# Antibody mutations against a Microbacterium DUF488 domain-containing protein

Target: MIGIGYEGLSGDQLVASLKAEGIEVLVDVRLTPLSRKPGLSKRALSAALTAAGIRYVHDRRLGNPKENRSAYADAASEDGVAARARYRELISGGEGADAVRELAALAEEHAVAVLCFEADQTHCHREQVIAAVKEVVTSVLV

Starting antibody Fv, numbered sequentially along each chain: VH: EVQLQQSGTVLARPGASVKMSCEASGYTSTGYEIHWVKQRPGQGLEWIGAIVPKYGRASYIQKFKGKAKLTAVTSTTSVYMELSSLTNEDSAVYYCTLTEVYPIEIYWGQGTLVTVSA VL: EIVLTQSPVTLSVTPGDSVSLSCRASRDIDDDLHWFQQTSHESPRLLIKYADELASGIPSRFSGSGSGTDFTLSINSVETEDFGMYFCQQNAGLVDTFGGGTKLEIK

Structure prediction before any mutation:
Amino acid sequence: MIGIGYEGLSGDQLVASLKAEGIEVLVDVRLTPLSRKPGLSKRALSAALTAAGIRYVHDRRLGNPKENRSAYADAASEDGVAARARYRELISGGEGADAVRELAALAEEHAVAVLCFEADQTHCHREQVIAAVKEVVTSVLV
Amino acid sequence: EVQLQQSGTVLARPGASVKMSCEASGYTSTGYEIHWVKQRPGQGLEWIGAIVPKYGRASYIQKFKGKAKLTAVTSTTSVYMELSSLTNEDSAVYYCTLTEVYPIEIYWGQGTLVTVSA
Amino acid sequence: EIVLTQSPVTLSVTPGDSVSLSCRASRDIDDDLHWFQQTSHESPRLLIKYADELASGIPSRFSGSGSGTDFTLSINSVETEDFGMYFCQQNAGLVDTFGGGTKLEIK
């Protein structure tokens, strides 16, 4: 399972990258899957991926609340650490934990990519989604 | 105009297999799927699976994994569904649909009646 | 797999009444919910797409609302041709599912 951000990419470049990586399923973890870039809002992206043979799934349960996003720019700051802790808590229980388990099961059967905006994965909550999935897979192997 | 033509009525014995077809015409979009839906008499709709004909990639709801098999012929607009190990519970009308993903449009075939009797 | 629960199972009304049909998803599916009508033994037809968009050729007495987990199909002033089955479908997950259906019947 890999992460991908569309910052600096067109819709066509994103699709080409996913095909080059052999991705079968794109999981969109944006809370609100809208973009001013052509082809990168939910419905248009889904159509482009279907035409390329890639399944699109949007899971709003894995979204990062708007007020929690700006601090991700500096991972080492007190605000950046706190924001990441808040998001980790959100996906550790309830619907977030359910979504992580479902994503882990999906990644066992398919080549999955996790999508959000930021090109740098360390600046996006998708890094934490990937880490949480890895923890689930590791615990199941016990 | 999009049209879906499905194969004719099937009478089958328990334990047999049946293969039915769905042929799409009047469609030129690159972003479409063919879906299959089961409806037993007086019952609701059950989604079986979908295939992207260009790539032959199929997905199935868990209940129909191992029961249904979807295939497509890349040189035509034909999609097939094979049902195996038939039982009386498989007696139903089977619809295919052509689904454009965005903007969504959904076109239904006329259905194929399958009757399984001893 | 995402479960769609439709209610009521049966709704008996007189032509001219206004009604609402419910579809509830087992998890947040945003607006990836579609409504179908099946009258008599014919193939279903699309009524509402993406929770609230009227499909082509569908009369304006039909409308849809909702997002997330709770969705409603409304029929303003039911006509005799409206009696039949109504199904919701989601395409948010890896696989699609249908609700169990609501039968709209004449009182």

All structures and binding effects here are computed predictions, not experimental findings.

## Light D28Y

Does light D28Y make the antibody stick better than the starting design, our first reference?

No, predicted binding stays roughly where it was. Light D28, in CDR-L1, forms a salt bridge with target R60, whereas tyrosine only rests against it. Light D30 also loses its bridge to R60, but new ones to target E24 and E102 may compensate. The reference stands.

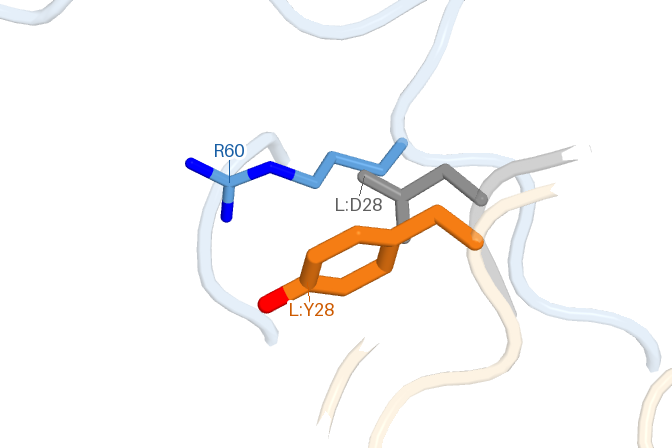
Light D28Y beside target R60, with the old side chain gray, the new one orange and target residues blue. Only one of the repeated predictions is pictured each time, with dashes for its possible hydrogen bonds; the text follows the consensus of the predictions, so the two can differ.

## Light R27Y

Is light R27Y deleterious to binding?

Yes, severely so in the prediction, and it is dropped. Light R27 lies against target R61, so removing one of two neighboring positive charges might seem helpful. Yet the mutant has no reliable modelled pose, and the contacts do not explain why arginine matters.

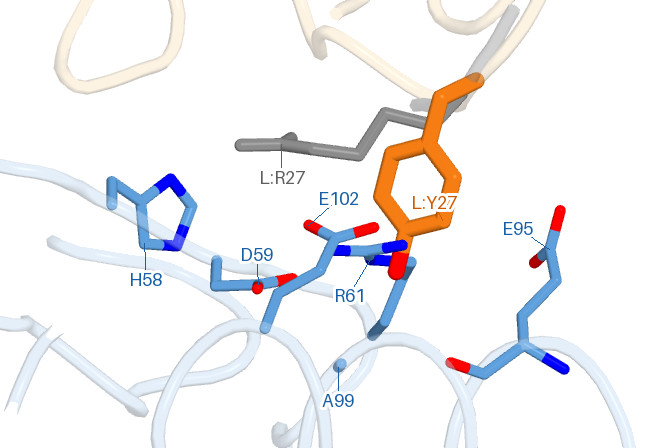
Light R27Y laid onto the reference pose, near target D59, R61, E95 and E102.

## Heavy V52I

If heavy V52I were built, would it beat the reference?

Most likely, yes, according to the prediction. Valine at this CDR-H2 position only grazes target T50, while isoleucine packs against target T50, G53 and R55. The extra carbon probably fills a gap, outweighing a lost hydrogen bond between the light G93 backbone and target R55. This mutant becomes the reference.

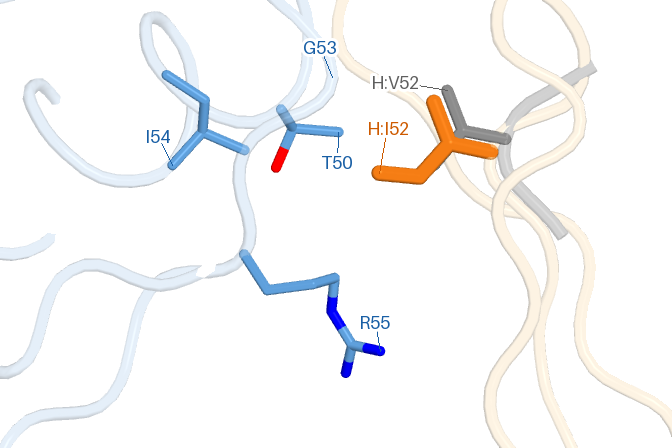
Heavy V52I with target T50, G53, I54 and R55.

## Heavy G31W/S59Y

Would heavy G31W/S59Y hurt the antibody's grip?

No, binding is expected to hold steady. Tryptophan in CDR-H1 reaches target A51, which glycine scarcely touched. In CDR-H2, tyrosine trades serine's hydrogen bond with target R55 for one to the target E24 backbone, and lies against target R55 and H110. The added bulk brings no net benefit, so neither mutation is kept.

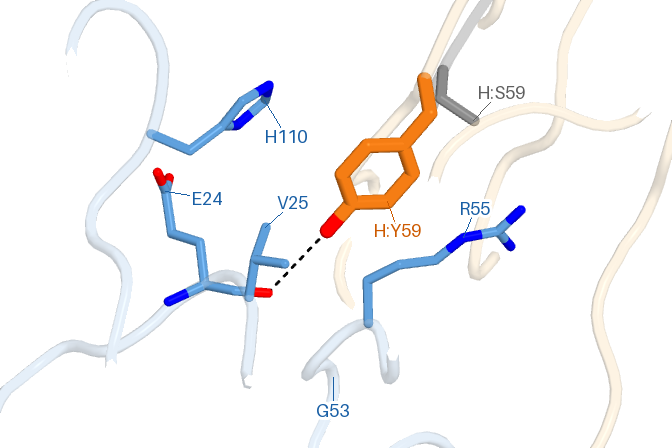
Heavy S59Y among target E24, R55 and H110.

## Light R27W/L94K

Good or bad for binding: light R27W/L94K?

Bad, by a wide predicted margin. Tryptophan packs against target D59 and R61. Lysine in CDR-L3 retains the backbone hydrogen bond to target R55, but leaves leucine's packing partners, target V25 and R55, for L106 and H110, hydrogen-bonding to the latter. Losing light R27 again could explain the decline, although burying a charge near target L106 may also cost something. Both are discarded.

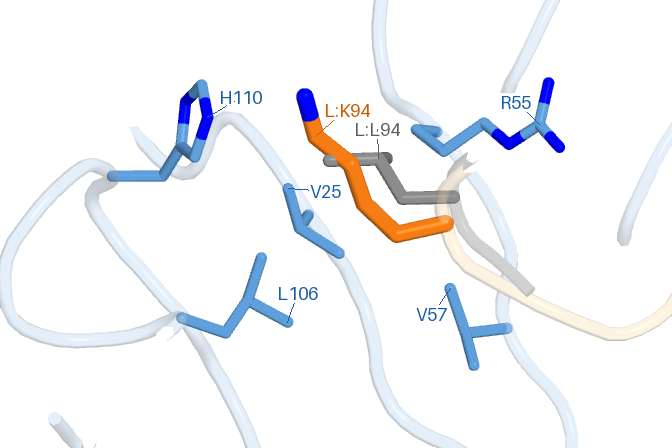
Light L94K near target V25, R55, L106 and H110.

## Heavy V101F with light D28W

How does heavy V101F with light D28W fare against the reference?

About equally, in the model. Phenylalanine in CDR-H3 keeps valine's contacts with target A47 and T50 but loses S46, and neighboring heavy Y102 leaves target R43 and A44. Tryptophan replaces the salt bridge to target R60 with packing, again suggesting that bridge is dispensable. The reference is unchanged.

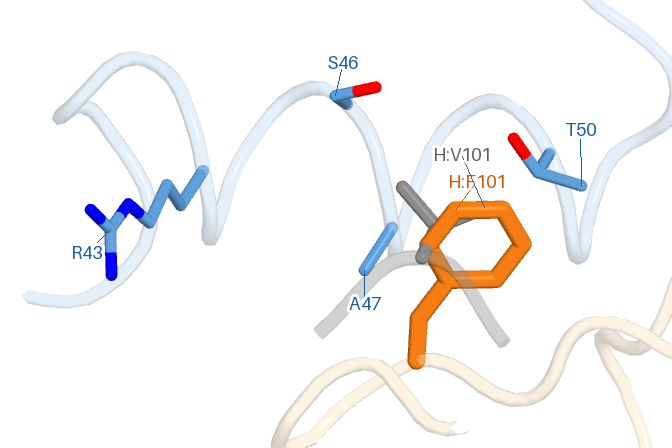
Heavy V101F beside target R43, S46, A47 and T50.

## Heavy G31A with light D31S

Does heavy G31A with light D31S tighten binding?

Yes, predicted binding improves. Alanine sets a methyl group against target A47, where glycine made little contact. Serine gives up aspartate's salt bridges with target K42 and R43 and merely brushes R43. A snug fit on the helix may matter more than exposed charge pairs, but neither mutation can be credited alone. Both join the reference.

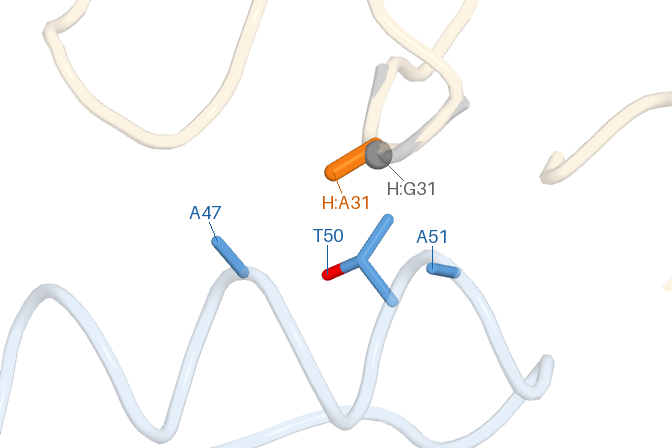
Heavy G31A facing target A47, T50 and A51.

## Heavy Y55K with light D32W

Is heavy Y55K with light D32W harmful?

Yes, the predicted loss is large. Heavy Y55, in CDR-H2, hydrogen-bonds to the target A51 backbone and covers target A52 and G53; lysine keeps only the G53 contact. Tryptophan packs against target K42 and Y56 but cannot reproduce the salt bridge from light D32 to K42. Heavy I52 also loses target T50 and R55. Either mutation could be responsible, and neither is retained.

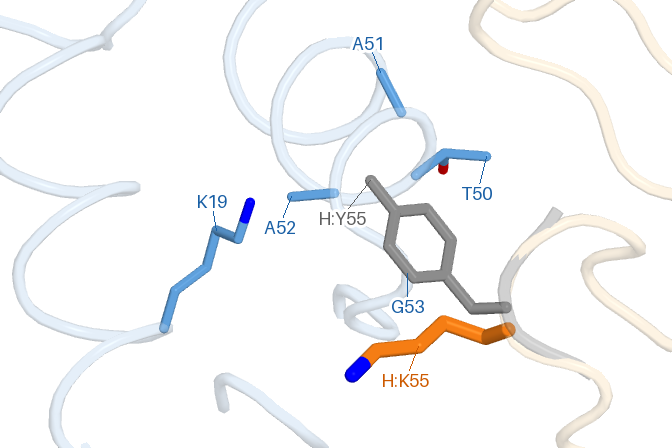
Heavy Y55K near target K19, A51, A52 and G53.

## Light S31G

Would a light S31G mutant outdo the reference?

Probably not; they are predicted to be even. Serine only skims target R43, and glycine makes no lasting contact, so this side chain seems to contribute little. Serine stays.

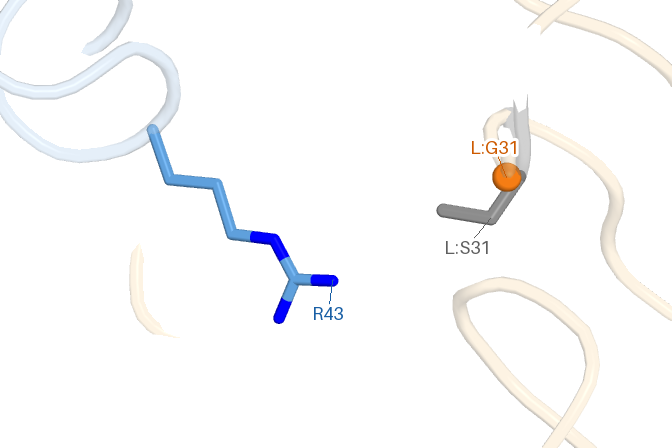
Light S31G beside target R43.

## Heavy Y32W/V101A

Would heavy Y32W/V101A loosen the antibody's hold?

Yes, it is predicted to weaken binding. At heavy 32, in CDR-H1, both rings hardly reach target T50. Valine spans target S46, A47 and T50, whereas alanine touches only A47, and heavy I52 loses target T50 and R55. Thinner packing along the helix is a plausible cause, though the tryptophan may contribute. The mutant is set aside.

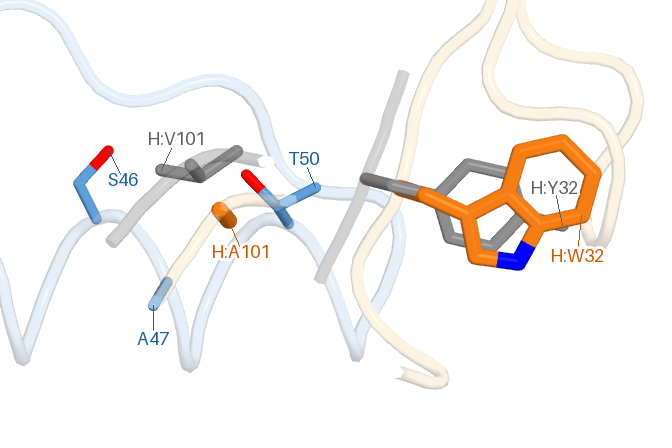
Heavy Y32W/V101A with target S46, A47 and T50.

## Heavy Y55F

Is heavy Y55F good or bad for binding?

Neither, in the prediction. Removing the hydroxyl ends the hydrogen bond to the target A51 backbone, but the ring packs against target A51, A52 and G53. That bond appears expendable while the ring remains. The reference keeps tyrosine.

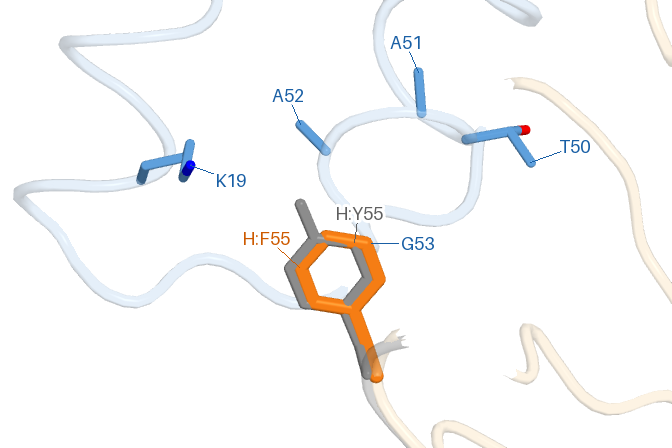
Heavy Y55F over target A51, A52 and G53.

## Heavy Y55I with light D32W

How does heavy Y55I with light D32W compare with the reference?

It is predicted to fare far worse and is rejected. The mutations remove the ring over target A52 and G53 and the acid paired with target K42. No dependable pose emerges, so new contacts cannot be described. Light D32W now appears in two steep declines, making it a suspect, although heavy 55 changes both times.

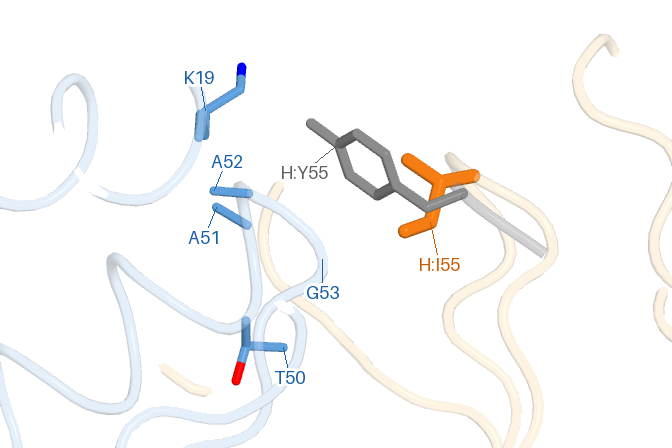
Heavy Y55I near target A51, A52 and G53.

## Heavy Y55N/R57N

Does heavy Y55N/R57N help the antibody stick?

Yes, computed binding improves. Heavy N55 exchanges tyrosine's hydrogen bond to the target A51 backbone for one to the G53 backbone. Heavy N57 keeps arginine's bond to that G53 backbone and adds one to the target E24 backbone. Heavy K54 now bonds to target A51, and heavy I52 reaches target I54. Short amides probably suit these exposed loop backbones, though their separate effects are unknown. The pair enters the reference.

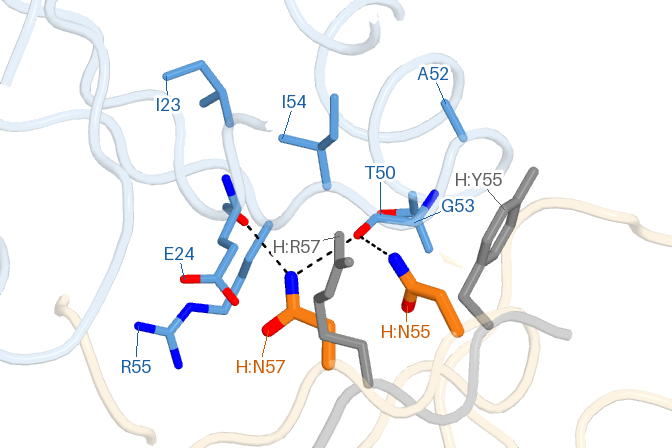
Heavy Y55N/R57N with target E24, A52, G53 and I54.

## Light R27H/D32K

Is light R27H/D32K detrimental to binding?

Yes, strongly, in the model. Histidine retains contact with target R61 and adds E95. Lysine hydrogen-bonds to target H58 but puts a positive charge beside target K42, where aspartate formed a salt bridge. Repulsion is a likely contributor, as is losing light R27. Neither mutation is adopted.

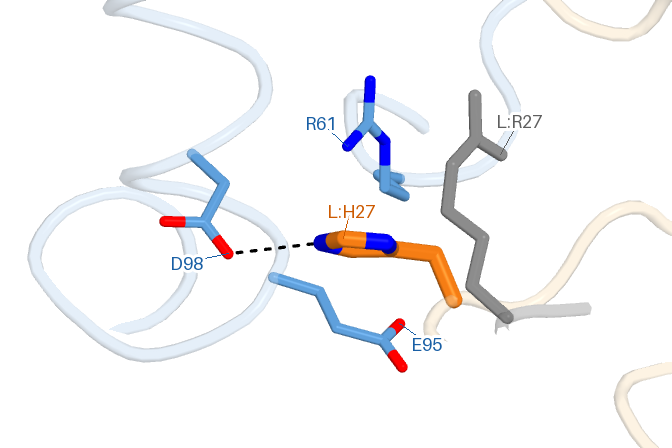
Light R27H near target R61, E95 and D98.

## Heavy G31A/V52I/Y55N/R57N with light D31S

Which design comes out best?

The one carrying these five mutations. It is predicted to bind far better than the start, with a confidently modelled interface.

Its sequence: VH: EVQLQQSGTVLARPGASVKMSCEASGYTSTAYEIHWVKQRPGQGLEWIGAIIPKNGNASYIQKFKGKAKLTAVTSTTSVYMELSSLTNEDSAVYYCTLTEVYPIEIYWGQGTLVTVSA VL: EIVLTQSPVTLSVTPGDSVSLSCRASRDIDSDLHWFQQTSHESPRLLIKYADELASGIPSRFSGSGSGTDFTLSINSVETEDFGMYFCQQNAGLVDTFGGGTKLEIK

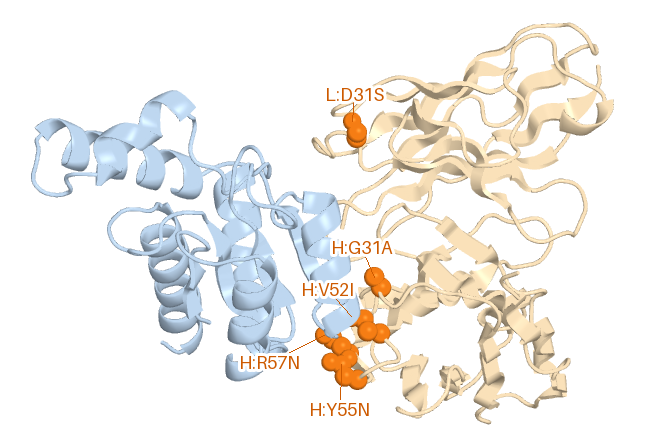
The final complex, with the target pale blue, the antibody pale orange and the mutated side chains as orange spheres.

What does this target want from a binder?

The predictions favor modest nonpolar side chains along the target helix from S46 to T50 and the loop after it: heavy A31, I52 and V101. Larger rings at heavy 31 and 101 bring no gain in the combinations tried, and shrinking heavy 101 may cost packing. For the target E24 and G53 backbones, they favor short hydrogen-bonding side chains, the paired heavy N55 and N57, with heavy S59 meeting target R55.

On the light chain, they favor keeping acidic D32 opposite target K42, hydrophobic L94 against target V57 and L106, and R27 despite its nearness to target R61. Light Y50 and E53 and heavy Y102 engage target R43, and heavy K65 pairs with target E109, though none is tested by mutation. The acids at light 28 and 31 appear optional. The clearest thing to avoid is replacing light R27 or D32: every such mutant is predicted to bind far worse, although only light R27Y is tested alone.